Editing an antibody Fv against the lectin domain of Arabidopsis beta-galactosidase 13

The target was the SUEL-type lectin domain of beta-galactosidase 13 from Arabidopsis thaliana. The modelled site spanned lysine-bearing helices, neighbouring strands and several loops, mixing charged side chains with small nonpolar patches.

Target sequence: DDVHLTANLKCSGTKKISAVEFASFGNPNGTCGNFTLGSCNAPVSKKVVEKYCLGKAECVIPVNKSTFEQDKKDSCPKVEKKLAVQVKCG

Starting antibody Fv: VH: QVQLVQSGAEVKKPGASVKVSCKASGYTFKYYFLHWVRQAPGQGLEWMGRIYNGDGDTKYAPRLQDRVTMTRDTSTSTVYMELSSLRSEDTAVYYCAREKGFFSGLEYWGQGTTVTVSS VL: DVVMTQSPLSLPVTLGQPASISCKSSQSLWLYEDWYLLNWFQQRPGQSPRRLIYEASNRASGVPDRFSGSGSGTDFTLKISRVEAEDVGVYYCMQNLQEPYTFGQGTRLEIK

Every structure and binding effect described here was predicted by computer, and none was measured in a laboratory. Binder residues are marked VH or VL and numbered sequentially along each chain. Each trial was built on and compared with the working design, meaning the best design so far.

In trial 1, VH K100L + VL W35L left computed binding about the same. The VH leucine kept the lysine's contact with target S66 and added target P62. The VL leucine only grazed target Q70, whereas the larger tryptophan had rested on target V44 and K72. A gain and a loss may have cancelled, and neither edit was kept.

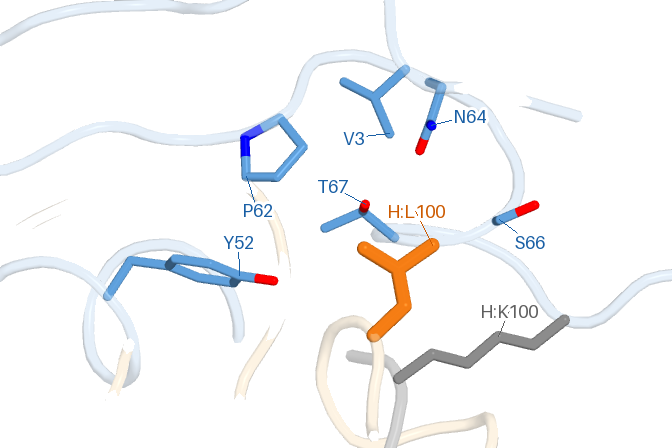
VH K100L near target P62, S66 and T67, with the old side chain gray, the new one orange and target residues blue. Only one of the repeated predictions is pictured each time, with dashes for its possible hydrogen bonds; the discussion ignores those that don't recur across predictions.

Trial 2, VH Y27K + VL E55D, was about level by the score and was set aside. VH position 27, in CDR-H1, went from having no stable partner to brushing target D2. In CDR-L2, the shorter acid exchanged packing against target Q70 for a salt bridge with target K72, with no evident net benefit.

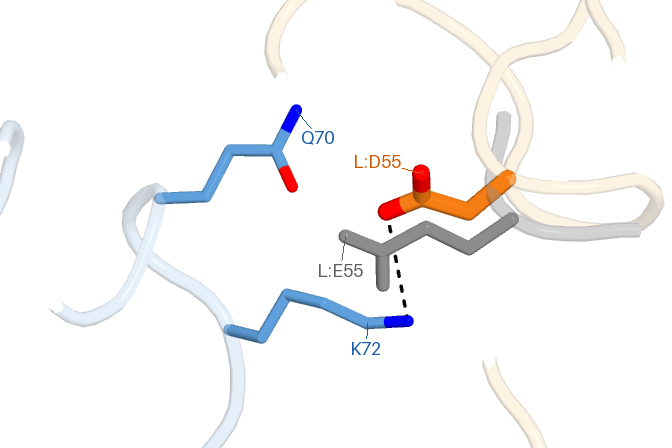
VL E55D beside target Q70 and K72.

With VH Y27R in trial 3, computed binding probably went down. Arginine formed a salt bridge with target D2, where tyrosine had made no lasting contact. Nearby, however, VH Y31 traded its packing on target V3 and T6 for hydrogen bonds to target H4. An exposed charge pair may have been poor compensation for that packing.

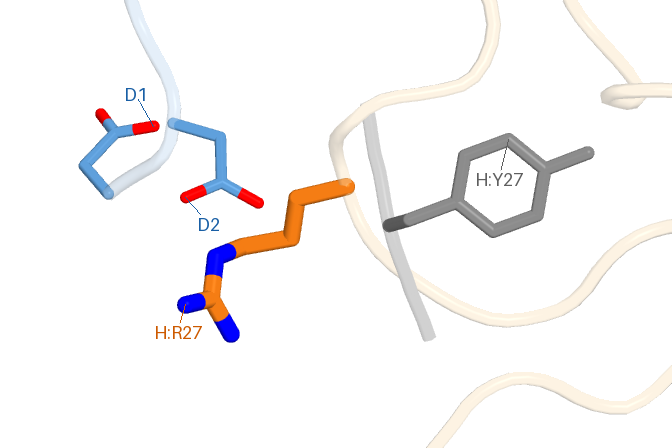
VH Y27R near target D1 and D2, with the old binder laid onto the new pose.

Trial 4, VH Y31F + D55N, was predicted to weaken binding greatly. VH Y31 had lain against target V3, T6 and P62, and VH D55 in CDR-H2 had paired with target K56. The edits removed a hydroxyl and a negative charge, but the variant could not be placed reliably, and their separate costs remained unknown.

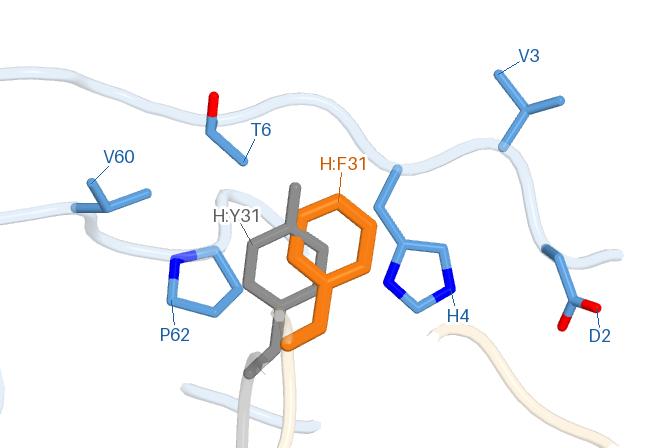
VH Y31F among target V3, H4, T6 and P62.

Computed binding hardly moved in trial 5, VH F103S + VL N58Q. Both positions were marginal: the CDR-H3 residue went from skimming target V48 to skimming target Q70, and the VL framework residue lost a faint touch on target K72. The binder shifted and VH K100 found target D71, but the working design stayed as it was.

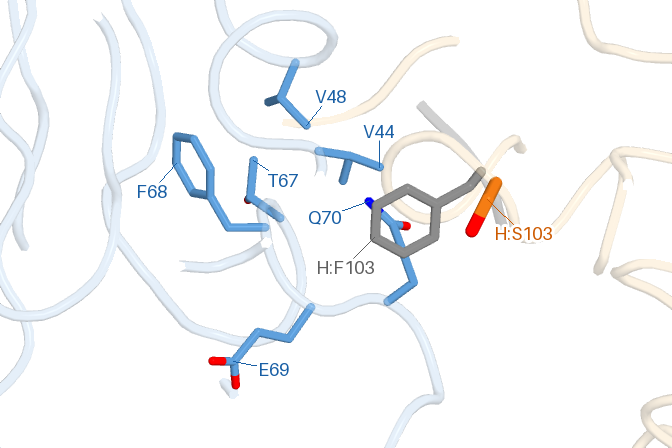
VH F103S near target V44, V48 and Q70.

In trial 6, VH F33A + D55W was inferior by the score. Alanine removed a CDR-H1 ring that had pressed against target K51 and Y52, while tryptophan replaced the acid facing target K56 with neutral bulk. Either loss could have mattered, and no dependable model of the new contacts emerged.

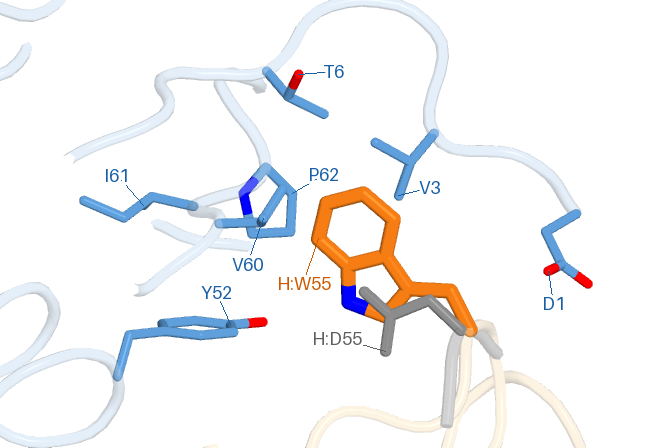
VH D55W with target Y52, V60 and P62, the old binder overlaid on the new pose.

Trial 7, VH S104N + VL W35M, was predicted to strengthen binding greatly. The CDR-H3 serine had lacked a steady partner, whereas the longer asparagine hydrogen-bonded to the backbone of target S66. The flexible methionine kept the tryptophan's contact with target K72 but let go of target V44. Elsewhere, VH Y32 engaged target D2 and V3. The credit could not be divided between the edits, and both entered the working design.

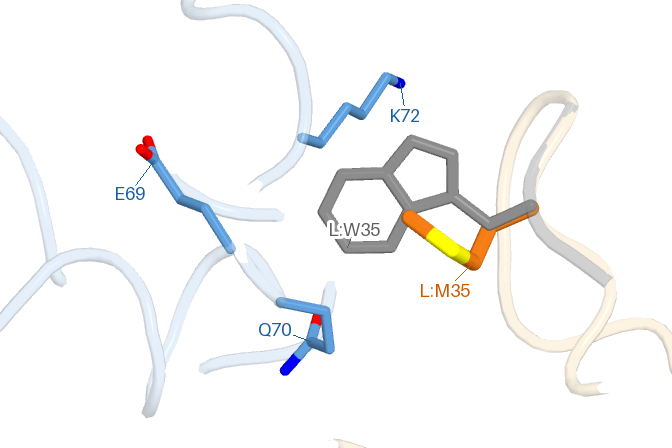
VL W35M near target Q70 and K72, with the old binder laid onto the new pose.

Computed binding went down in trial 8, VH K100L + VL M35L. In the working design, VH K100 now formed a salt bridge with target D71, which leucine gave up while packing against target S66 and T67. The VL side chain moved from target K72 to Q70, and the whole binder shifted, so the loss could not be traced to either leucine alone.

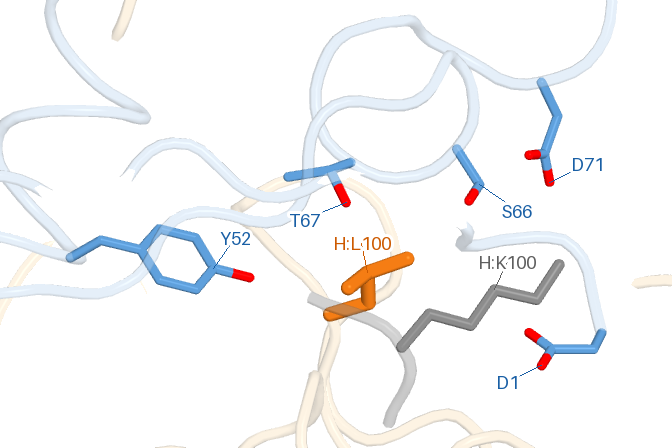
VH K100L beside target S66, T67 and D71.

Trial 9, VH K100E, was predicted to weaken binding. Glutamate hydrogen-bonded to target S66 but lost the bridge to target D71, and the binder moved, separating VH T28 from target D2. A negative charge was plausibly unwelcome so near a target aspartate.

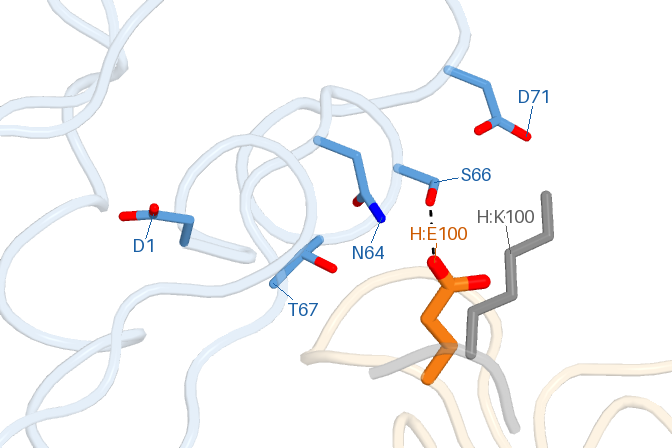
VH K100E near target N64, S66 and D71.

In trial 10, VH Y31F alone was far inferior by the score. The ring moved from target V3, T6 and V60 to target H4 and P62, while VH T28 and Y32 lost hydrogen bonds to the start of the target chain. The deleted hydroxyl had shown no bond of its own, so the cost may have come from this rearrangement of CDR-H1.

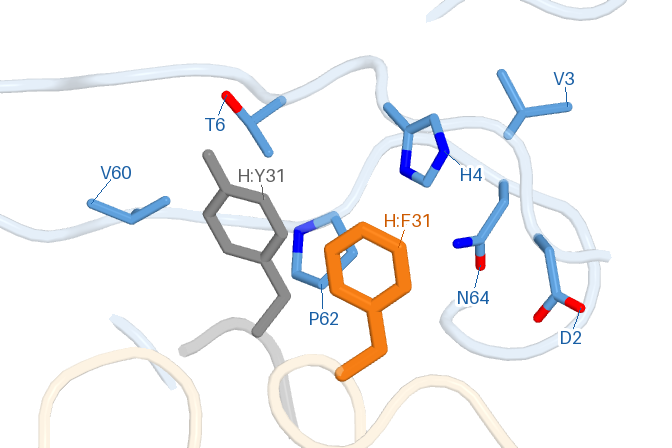
VH Y31F with target V3, H4, T6, V60 and P62.

With VH K100R + N104S in trial 11, computed binding went down sharply. Arginine preserved the positive charge and the contact with target S66, but not the bridge to target D71. Serine fell short of the backbone hydrogen bond that asparagine had made to target S66. This was consistent with a useful role for the asparagine, without isolating it.

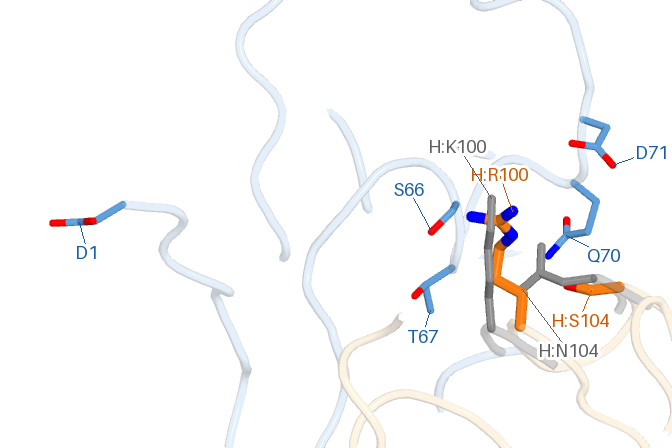
VH K100R + N104S near target S66, Q70 and D71.

Trial 12, VH Y52D + VL M35T, was predicted to weaken binding. In CDR-H2, VH Y52 had leaned on the target's own Y52 and hydrogen-bonded to the backbone of target V60. Aspartate replaced both interactions with a salt bridge to target K56, while the VL threonine turned packing on target K72 into a hydrogen bond. The new polar contacts apparently did not repay what was lost.

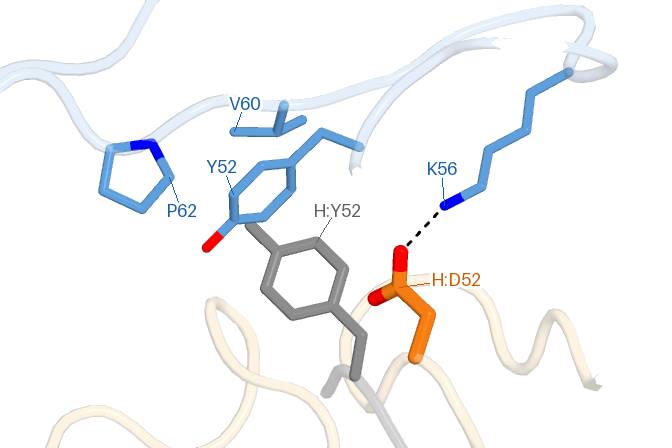
VH Y52D among target Y52, K56 and V60.

VH N104R, in trial 13, was inferior by the score. Arginine retained the bond to the backbone of target S66, added hydrogen bonds to target E69 and Q70, and paired with target D71. These richer local contacts did not explain the result. The cost may have lain across the interface, where CDR-H1 lost contacts with target D2 and V3.

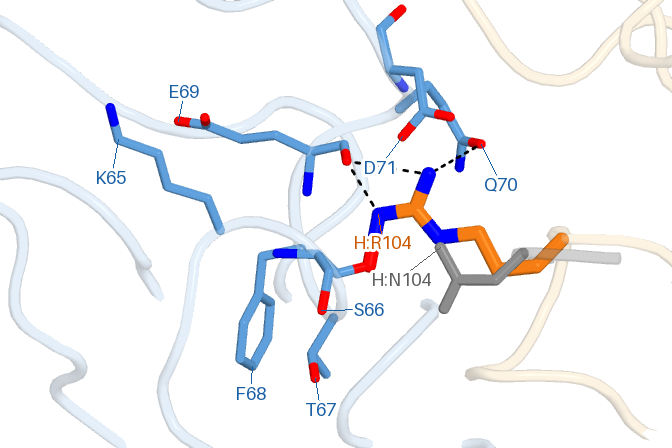
VH N104R beside target S66, E69, Q70 and D71.

Computed binding went up slightly in trial 14, VH K100I. The lysine's contacts with target S66 and D71 gave way to packing on target T67 and a backbone hydrogen bond to target K51. The binder also shifted, bringing VH F33 against target K51. A compact, branched side chain may have suited this spot just well enough to offset the salt bridge, and the edit was carried forward.

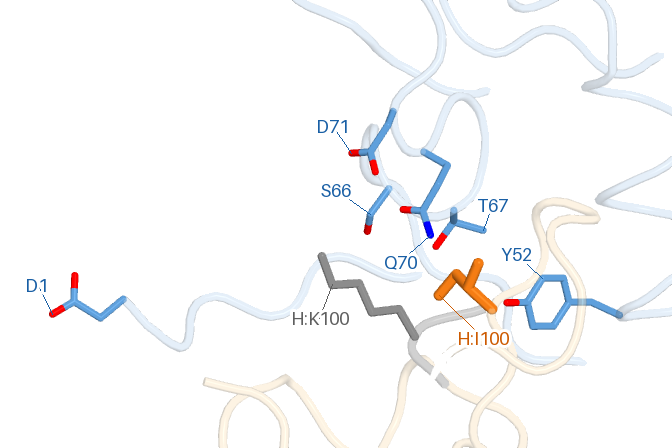
VH K100I near target Y52, S66, T67 and D71.

In trial 15, VH Y31F + F103K was superior by the score. VH F103 had by now settled on target K47, V48 and K51. Lysine instead reached along target E69 to D71, bonding to the backbone of the former and forming a salt bridge with the latter, while VH F102 took over the vacated helix surface. The ring at VH 31 went from target P62 and N64 to target V3, H4, T6 and P62. Both edits were kept. Since VH Y31F had fared badly before, either the lysine outweighed it or the altered surroundings suited it better.

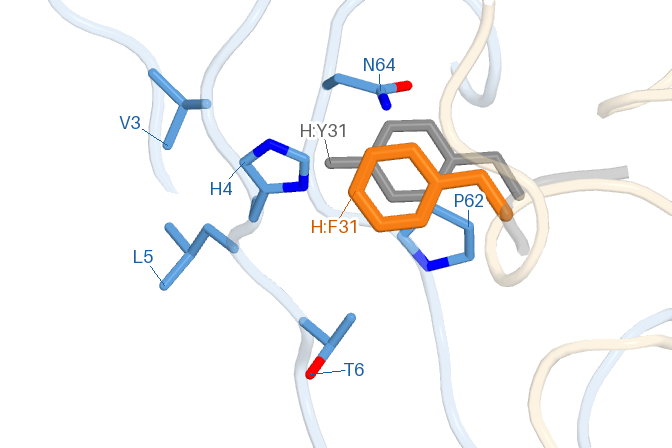
VH Y31F against target V3, H4, T6 and P62.

Trial 16, VL E55S, was predicted to leave binding essentially unchanged and was not adopted. Serine lost the glutamate's hydrogen bond to target Q70, and VH K103 parted from target D71. New contacts from VH F102 to target V44 and Q70 may have made up the difference.

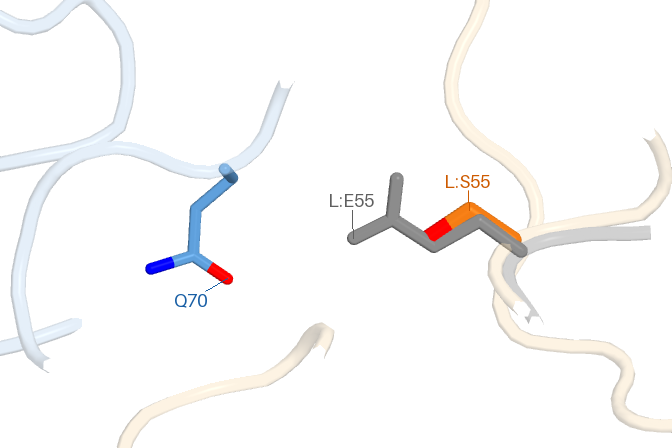
VL E55S beside target Q70.

Computed binding went down steeply in trial 17, VH E99W + VL D34Y. The two acids, in CDR-H3 and CDR-L1, had formed salt bridges with target K51 and K73 respectively. Bulky neutral rings could not supply those charges, a likely reason for the loss, although the resulting complex was too uncertain to inspect.

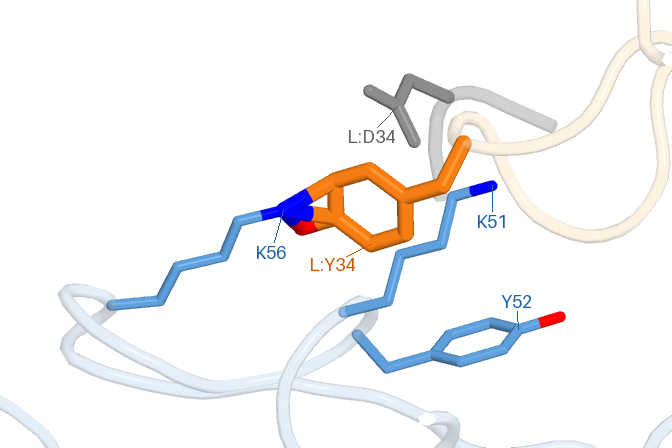
VL D34Y with target K51, Y52 and K56, the old binder overlaid on the new pose.

Trial 18, VH I100E + G101N, was far inferior by the score. Isoleucine had rested on target S66 and T67, and the glycine backbone had hydrogen-bonded to target Y52. No trustworthy placement was found for the variant. Glutamate had already been unfavorable at this position, and replacing glycine may also have crowded or strained the loop.

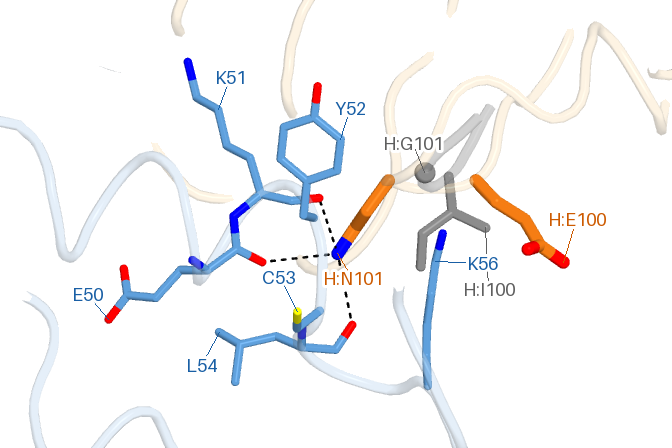
VH I100E + G101N near target K51 and Y52, with the old binder laid onto the new pose.

The best design overall came from trial 15. It carried VH Y31F + K100I + F103K + S104N and VL W35M, and was predicted to bind far more strongly than the starting Fv.

Final design: VH: QVQLVQSGAEVKKPGASVKVSCKASGYTFKFYFLHWVRQAPGQGLEWMGRIYNGDGDTKYAPRLQDRVTMTRDTSTSTVYMELSSLRSEDTAVYYCAREIGFKNGLEYWGQGTTVTVSS VL: DVVMTQSPLSLPVTLGQPASISCKSSQSLWLYEDMYLLNWFQQRPGQSPRRLIYEASNRASGVPDRFSGSGSGTDFTLKISRVEAEDVGVYYCMQNLQEPYTFGQGTRLEIK

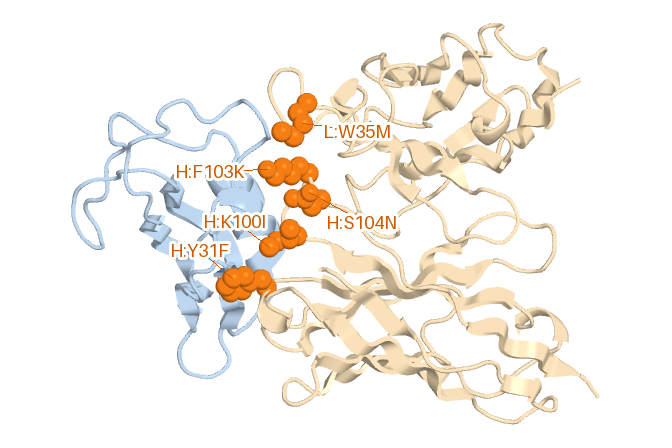
The final complex, with the target pale blue, the binder pale orange and side chains that differ from the start shown as orange spheres.

Taken together, the predictions favored aromatic packing bordered by acids facing the target's lysines. VH F33 and F102 covered the target helix from K47 to Y52, VH Y52 joined target Y52 and V60, and VL L31 and Y32 lay on target P43, V44 and K47. VH position 31 supplied a ring near target P62, with phenylalanine accepted only alongside other edits. VH E99 met target K51, VH D55 and D57 met target K56, and VL D34 met target K73.

Toward target S66 to D71, the favored combination was isoleucine at VH 100, glycine at VH 101, lysine at VH 103 and methionine at VL 35. Asparagine was preferred at VH 104, although its hydrogen bond was not evident in the final model. The predictions argued against glutamate at VH 100, arginine at VH 104, and paired edits that removed the central rings or the lysine-facing acids. They also gave little reason to pursue an extra salt bridge when it came at the expense of contacts elsewhere.